Engineer: The target is an archaeal glutaredoxin domain-containing protein, and the site is a group of loops with the helices and strand beside them. The binder is an 85-residue minibinder.

Target sequence: MAEKHKIVVYALSTCPYCKRTKRFLDDHKVAYEHIDVDLLDDSKQDEVLDKVEKLTGMRSFPVVVIGTEHWVGHDEQRLKKALNL

Starting binder: QISIEDFLAFGEDAREIVRSLRKNPLRPVAGKDEENGRQLFIDLRRVDGEKVYEIIIKTPDGTKTDIMTEKEFQEFLDRLERALQ

Predicted structure:
């Protein structure tokens, strides 16, 4: 069985780099979940912001999580490497 | 010691970044300009209950950082918007 990684993108709905990351994944037909943090209710938004800061050290978007890897920002080279593209 | 010119060097991205920063109270964006090797990170922090913005621009020539209060950041965005008209 091939190892399967869940892909989560934490995003802001208005952020151009977040939109580019989603577009890249869509164009390569990669399944992923995204969370538009700015569209969450206030209590859930705070929870996610705390999670993102604990994970990355900052409250900056997009944040991409693939398996045990994560990074901040739209990074096509990193995406290609992580996805074997 | 981040200047307007440092931000304008992101080209068309600069307009979209400013628009996103104005619309979204969470604000932080991160991205990479593959063509120029330029990266932008904006991290929203709280110091003694006050919002501050840490801005990091990485270029092939080095890294520039700045920390702005909410007021300083709004004034910076105002100047940047005027420069982009």

Analyst: Every structure and effect on binding here comes from a computational prediction, not a measurement. Each variant is compared with the parent, the best design so far.

Engineer: What does I17→F do in the binder's second helix?

Analyst: It is predicted to be damaging. The isoleucine rests against target Y17, whereas the phenylalanine variant cannot be placed reliably on the target. The ring may be too bulky for that spot.

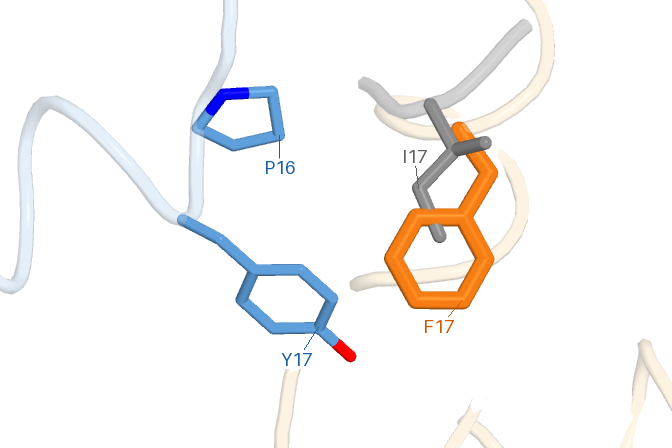
I17→F beside target P16 and Y17, with the old side chain gray, the new one orange and target residues blue. In every panel, a dashed line is a polar contact in that particular model; the text counts only contacts that most of the models share.

Engineer: And P28→H with V29→P, in the loop after that helix?

Analyst: The prediction is that the pair is damaging. Binder P28 only grazes the target, but V29 lies against target C15 and hydrogen-bonds through its backbone to target S60. The variant has no dependable bound arrangement. Moving a proline along the loop could reshape it, though neither mutation is isolated.

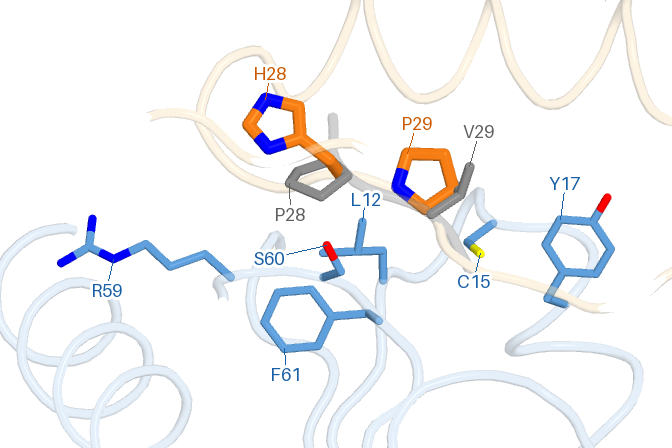
P28→H and V29→P near target L12, C15, S60 and F61.

Engineer: What about A30→E in the first strand and L44→K in the second?

Analyst: They are predicted to be severely damaging. Binder A30 pairs backbone to backbone with target F61, and binder L44 brushes target R59. No clear complex emerges afterward. Glutamate may crowd the paired backbones, and lysine may repel the arginine.

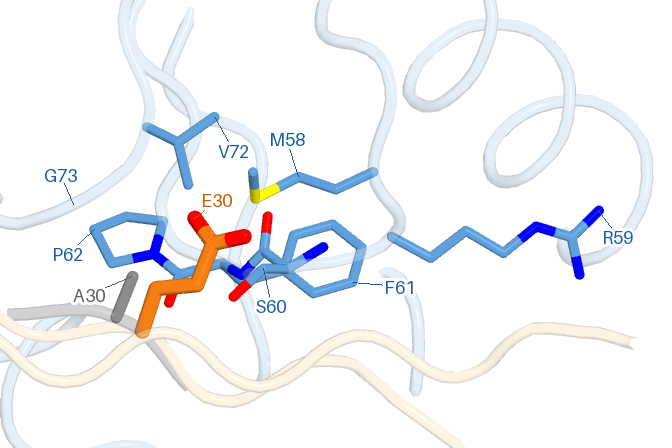
A30→E, overlaid on the parent's pose, among target M58, F61, P62 and V72.

Engineer: How do G31→F and D43→N fare, on those same strands?

Analyst: This variant is predicted to be damaging, and its placement is uncertain. Binder G31 skims target Y17, G73 and H74, where a ring may not fit. Binder D43 meets target M58 and hydrogen-bonds to the backbone of target R59, a bond that neutral asparagine might make less well.

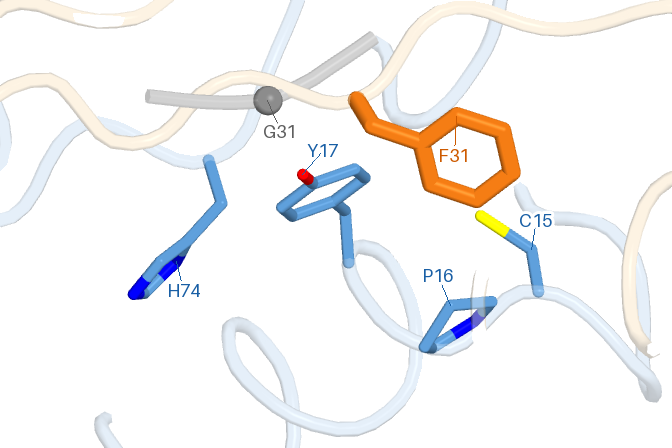
G31→F, overlaid on the parent's pose, beside target C15, P16, Y17 and H74.

Engineer: Suppose I17→E comes with A30→V.

Analyst: The predicted effect is very damaging, with no trustworthy docking. Glutamate puts a charge where isoleucine gives target Y17 a nonpolar neighbor, and branched valine could hinder the backbone pairing with target F61. Either might be responsible.

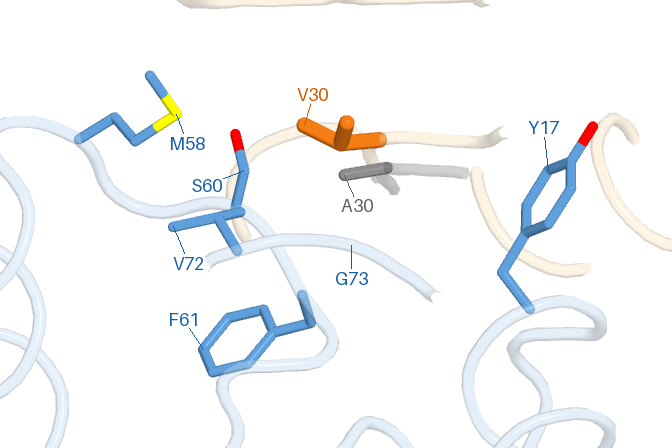
A30→V among target Y17, M58, F61 and V72.

Engineer: And I17→S together with G31→F?

Analyst: That is also predicted to be severely damaging, and the new contacts cannot be assigned. Both binder positions adjoin target Y17, so the pair plausibly removes nonpolar surface at one point while crowding another.

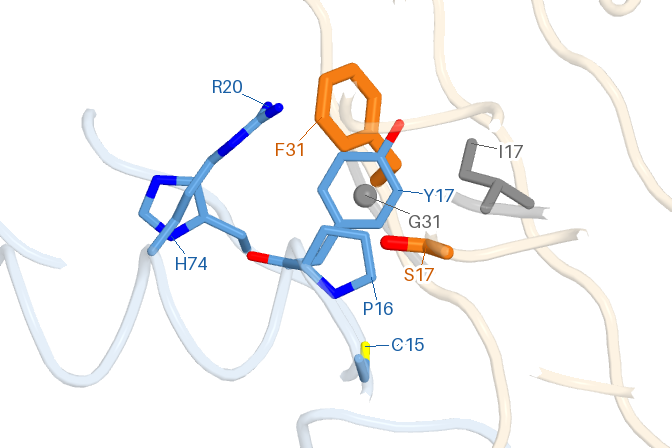
I17→S and G31→F, overlaid on the parent's pose, near target P16, Y17, R20 and H74.

Engineer: What happens with R27→P alone, in the loop?

Analyst: It is predicted to be tolerated, with essentially no change, so the starting design remains the parent. The arginine just reaches target L12, while proline settles against target L12 and L49. However, binder K23 leaves target T14, and binder V29 loses its backbone bond to target S60. The gains and losses may cancel.

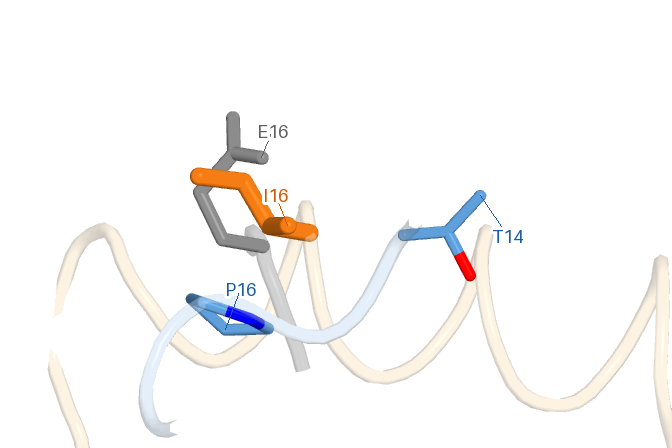
R27→P beside target L12, L49, R59 and F61.

Engineer: How about E12→D and I17→V, both in the second helix?

Analyst: The pair is predicted to be advantageous and becomes the parent. Binder position 12 has no lasting contact with either side chain. Valine keeps the contact with target Y17, and binder A30 gains a backbone pairing with target H74. A smaller nonpolar residue may let the strand settle closer, but the credit cannot be divided between the mutations.

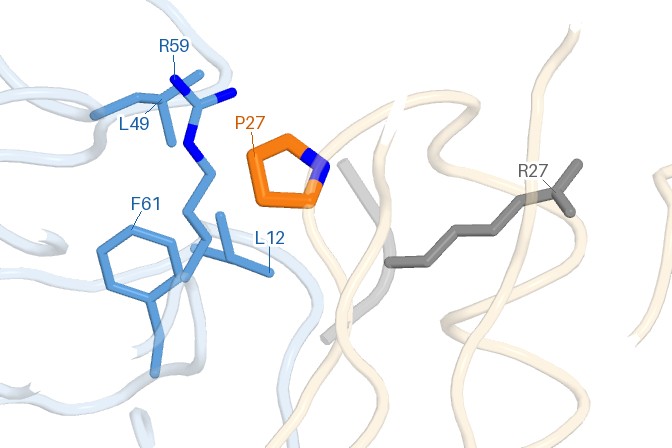

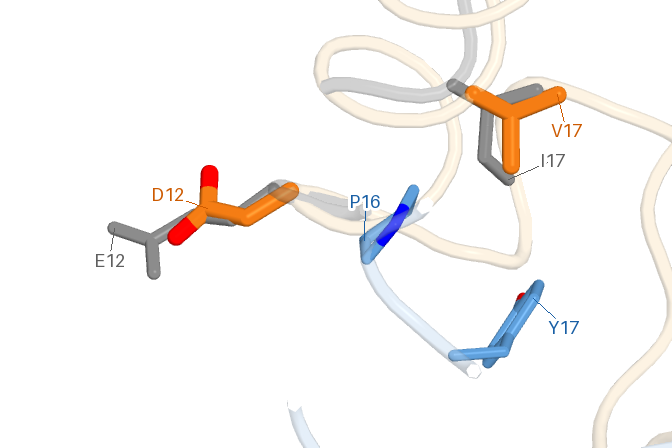

I17→V and E12→D, shown with target P16 and Y17.

Engineer: On that parent, what do the strand mutations G31→I and L40→V do?

Analyst: They are predicted to be highly damaging, leaving no well-defined complex. Both original residues lightly touch target Y17, and the glycine also borders target G73 and H74. Every variant enlarging binder G31 fares worse, which suggests tight space, although each carries another mutation.

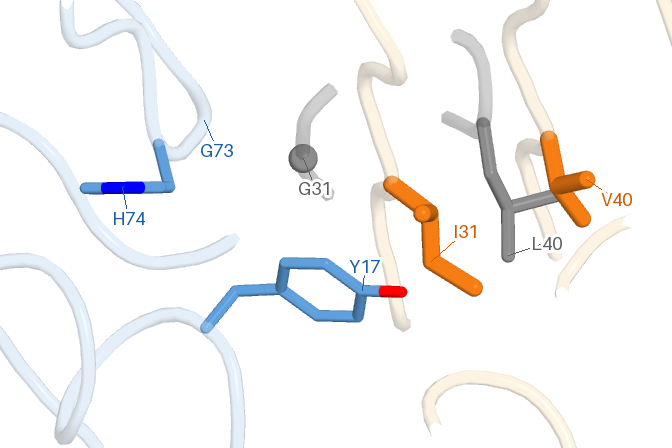
G31→I and L40→V near target Y17, G73 and H74.

Engineer: What about V29→P in the loop with F41→I in the second strand?

Analyst: This combination is predicted to be advantageous, and both mutations carry forward. Binder V29 lies against target C15 and Y17 and bonds to target S60, while proline only grazes the target. Binder F41 rests on target M58 and V72, while isoleucine merely brushes M58.

Elsewhere, binder D43 gains a hydrogen bond to target S60, and binder L44 closes onto target R59. Binder V17 comes off target Y17, and binder S20 loses its bond to the backbone of target T14. The second strand may seat better, but the contacts do not fully explain the gain. Since V29→P also appears in a damaging pair, its context seems to matter.

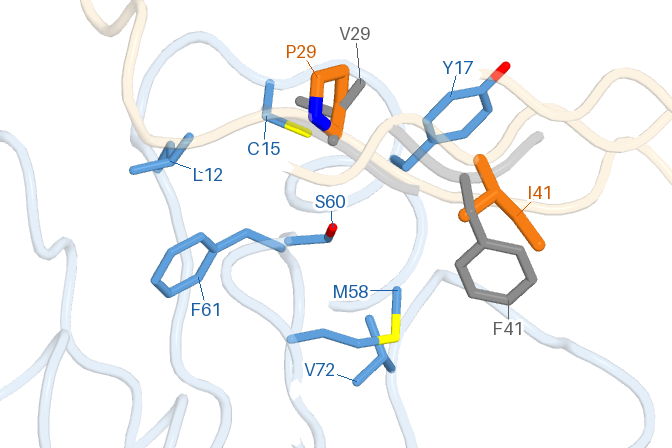
V29→P and F41→I among target C15, Y17, M58, F61 and V72.

Engineer: And R27→E in the loop with L44→P in the second strand?

Analyst: A severely damaging result is predicted, with no reliable placement. In this parent, binder R27 lies along target L12, L49 and F61 and hydrogen-bonds to target Q45, while binder L44 rests against target R59. Glutamate may suit that largely nonpolar patch poorly, and proline, lacking a backbone NH, may disrupt the strand.

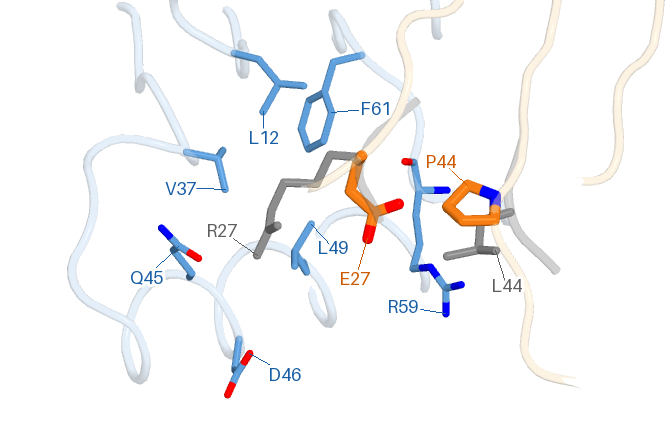
R27→E and L44→P near target L12, Q45, L49, R59 and F61.

Engineer: What does R27→A do by itself?

Analyst: It is predicted to be advantageous, giving a new parent. In place of the arginine's long reach, alanine tucks against target R59 and F61. Binder D13 gains a hydrogen bond to target Y17, and binder N24 settles against target T14 and bonds to target D38. Hydrogen bonds from binder S20 to target T14 and binder D43 to target S60 disappear. The small side chain perhaps lets the loop fit more closely.

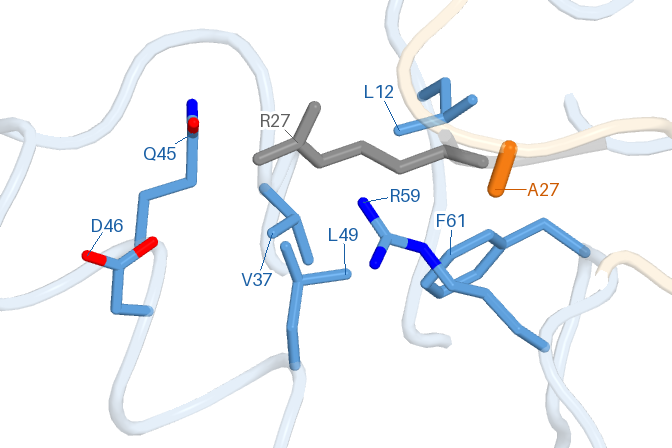
R27→A beside target L12, Q45, L49, R59 and F61.

Engineer: How do E16→D in the second helix and E34→S in the loop between the strands fare?

Analyst: Together they are predicted to be very damaging, and the bound geometry becomes uncertain. Binder E16 leans on target P16, and binder E34 on target Q77. Serine would remove a like-charge encounter with target D75, but the shorter side chains may sacrifice packing that matters more.

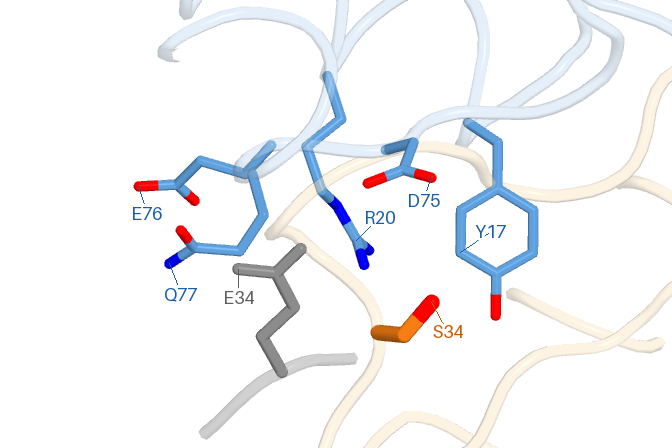
E34→S, overlaid on the parent's pose, near target R20, D75, E76 and Q77.

Engineer: What about K32→G in the first strand with R38→Y in the second?

Analyst: That variant is predicted to be damaging. Glycine keeps the backbone pairing with target H74 but loses the lysine's packing and salt bridge with target D75. Neither residue at binder position 38 engages the target consistently.

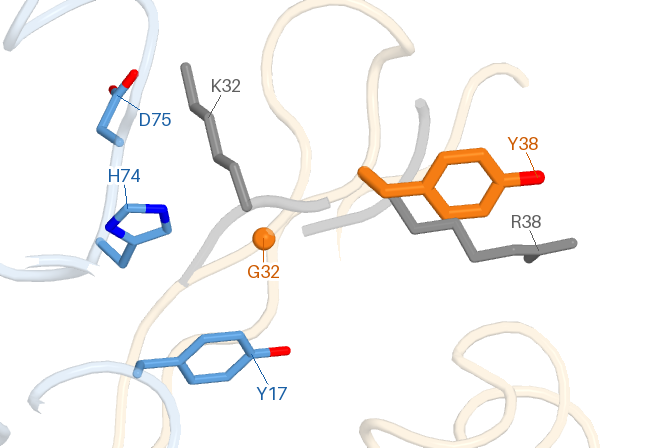
K32→G and R38→Y, shown with target Y17, H74 and D75.

Engineer: And K32→G alone?

Analyst: Alone it is predicted to be severely damaging. Again the pairing with target H74 survives and the contacts with target D75 vanish, although binder S20 regains its bond to the backbone of target T14. The lost salt bridge is a likely cause, and glycine may also loosen the strand. R38→Y appears to soften the loss, for reasons the contacts do not show.

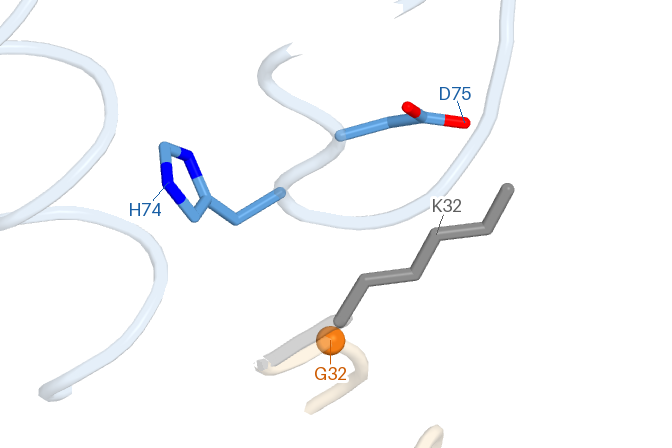
K32→G beside target H74 and D75.

Engineer: Which design comes out best overall?

Analyst: The one carrying E12→D, I17→V, R27→A, V29→P and F41→I. It is predicted to be far better than the start, with a confidently modelled interface.

Final binder: QISIEDFLAFGDDAREVVRSLRKNPLAPPAGKDEENGRQLIIDLRRVDGEKVYEIIIKTPDGTKTDIMTEKEFQEFLDRLERALQ

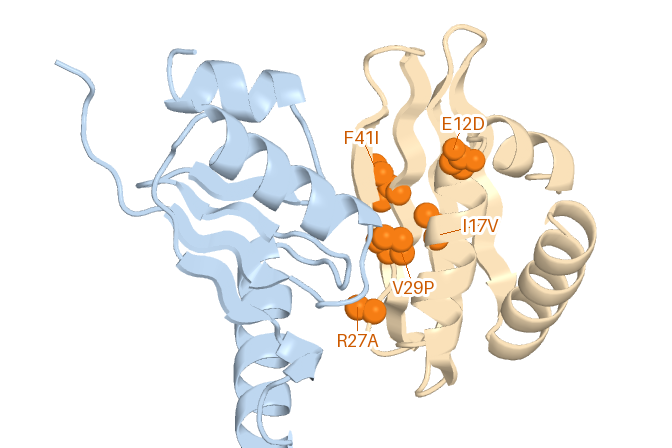
The final complex, with the target pale blue, the binder pale orange and side chains that differ from the start as orange spheres.

Engineer: So what does this target want from a binder?

Analyst: The predictions favor an interface built on backbone hydrogen bonds, joining binder P28, A30, K32, I42 and L44 to target R59, S60, F61 and H74. Around these, lysine at binder position 32 pairs with target D75, acidic binder D13 meets target Y17 and R20, and binder D43 bonds to the backbone of target R59. Binder E16 covers target P16, polar binder N24 bonds to target D38, and nonpolar binder L26 sits against target V37 and L49.

Single mutations support alanine at binder position 27, keeping lysine at 32, and avoiding phenylalanine at 17. With less certainty, paired mutations favor valine at 17, proline at 29 alongside isoleucine at 41, and small residues at 30 and 31. They argue against polar residues at 17, lysine or proline at 44, and shortening the glutamates at 16 and 34 together.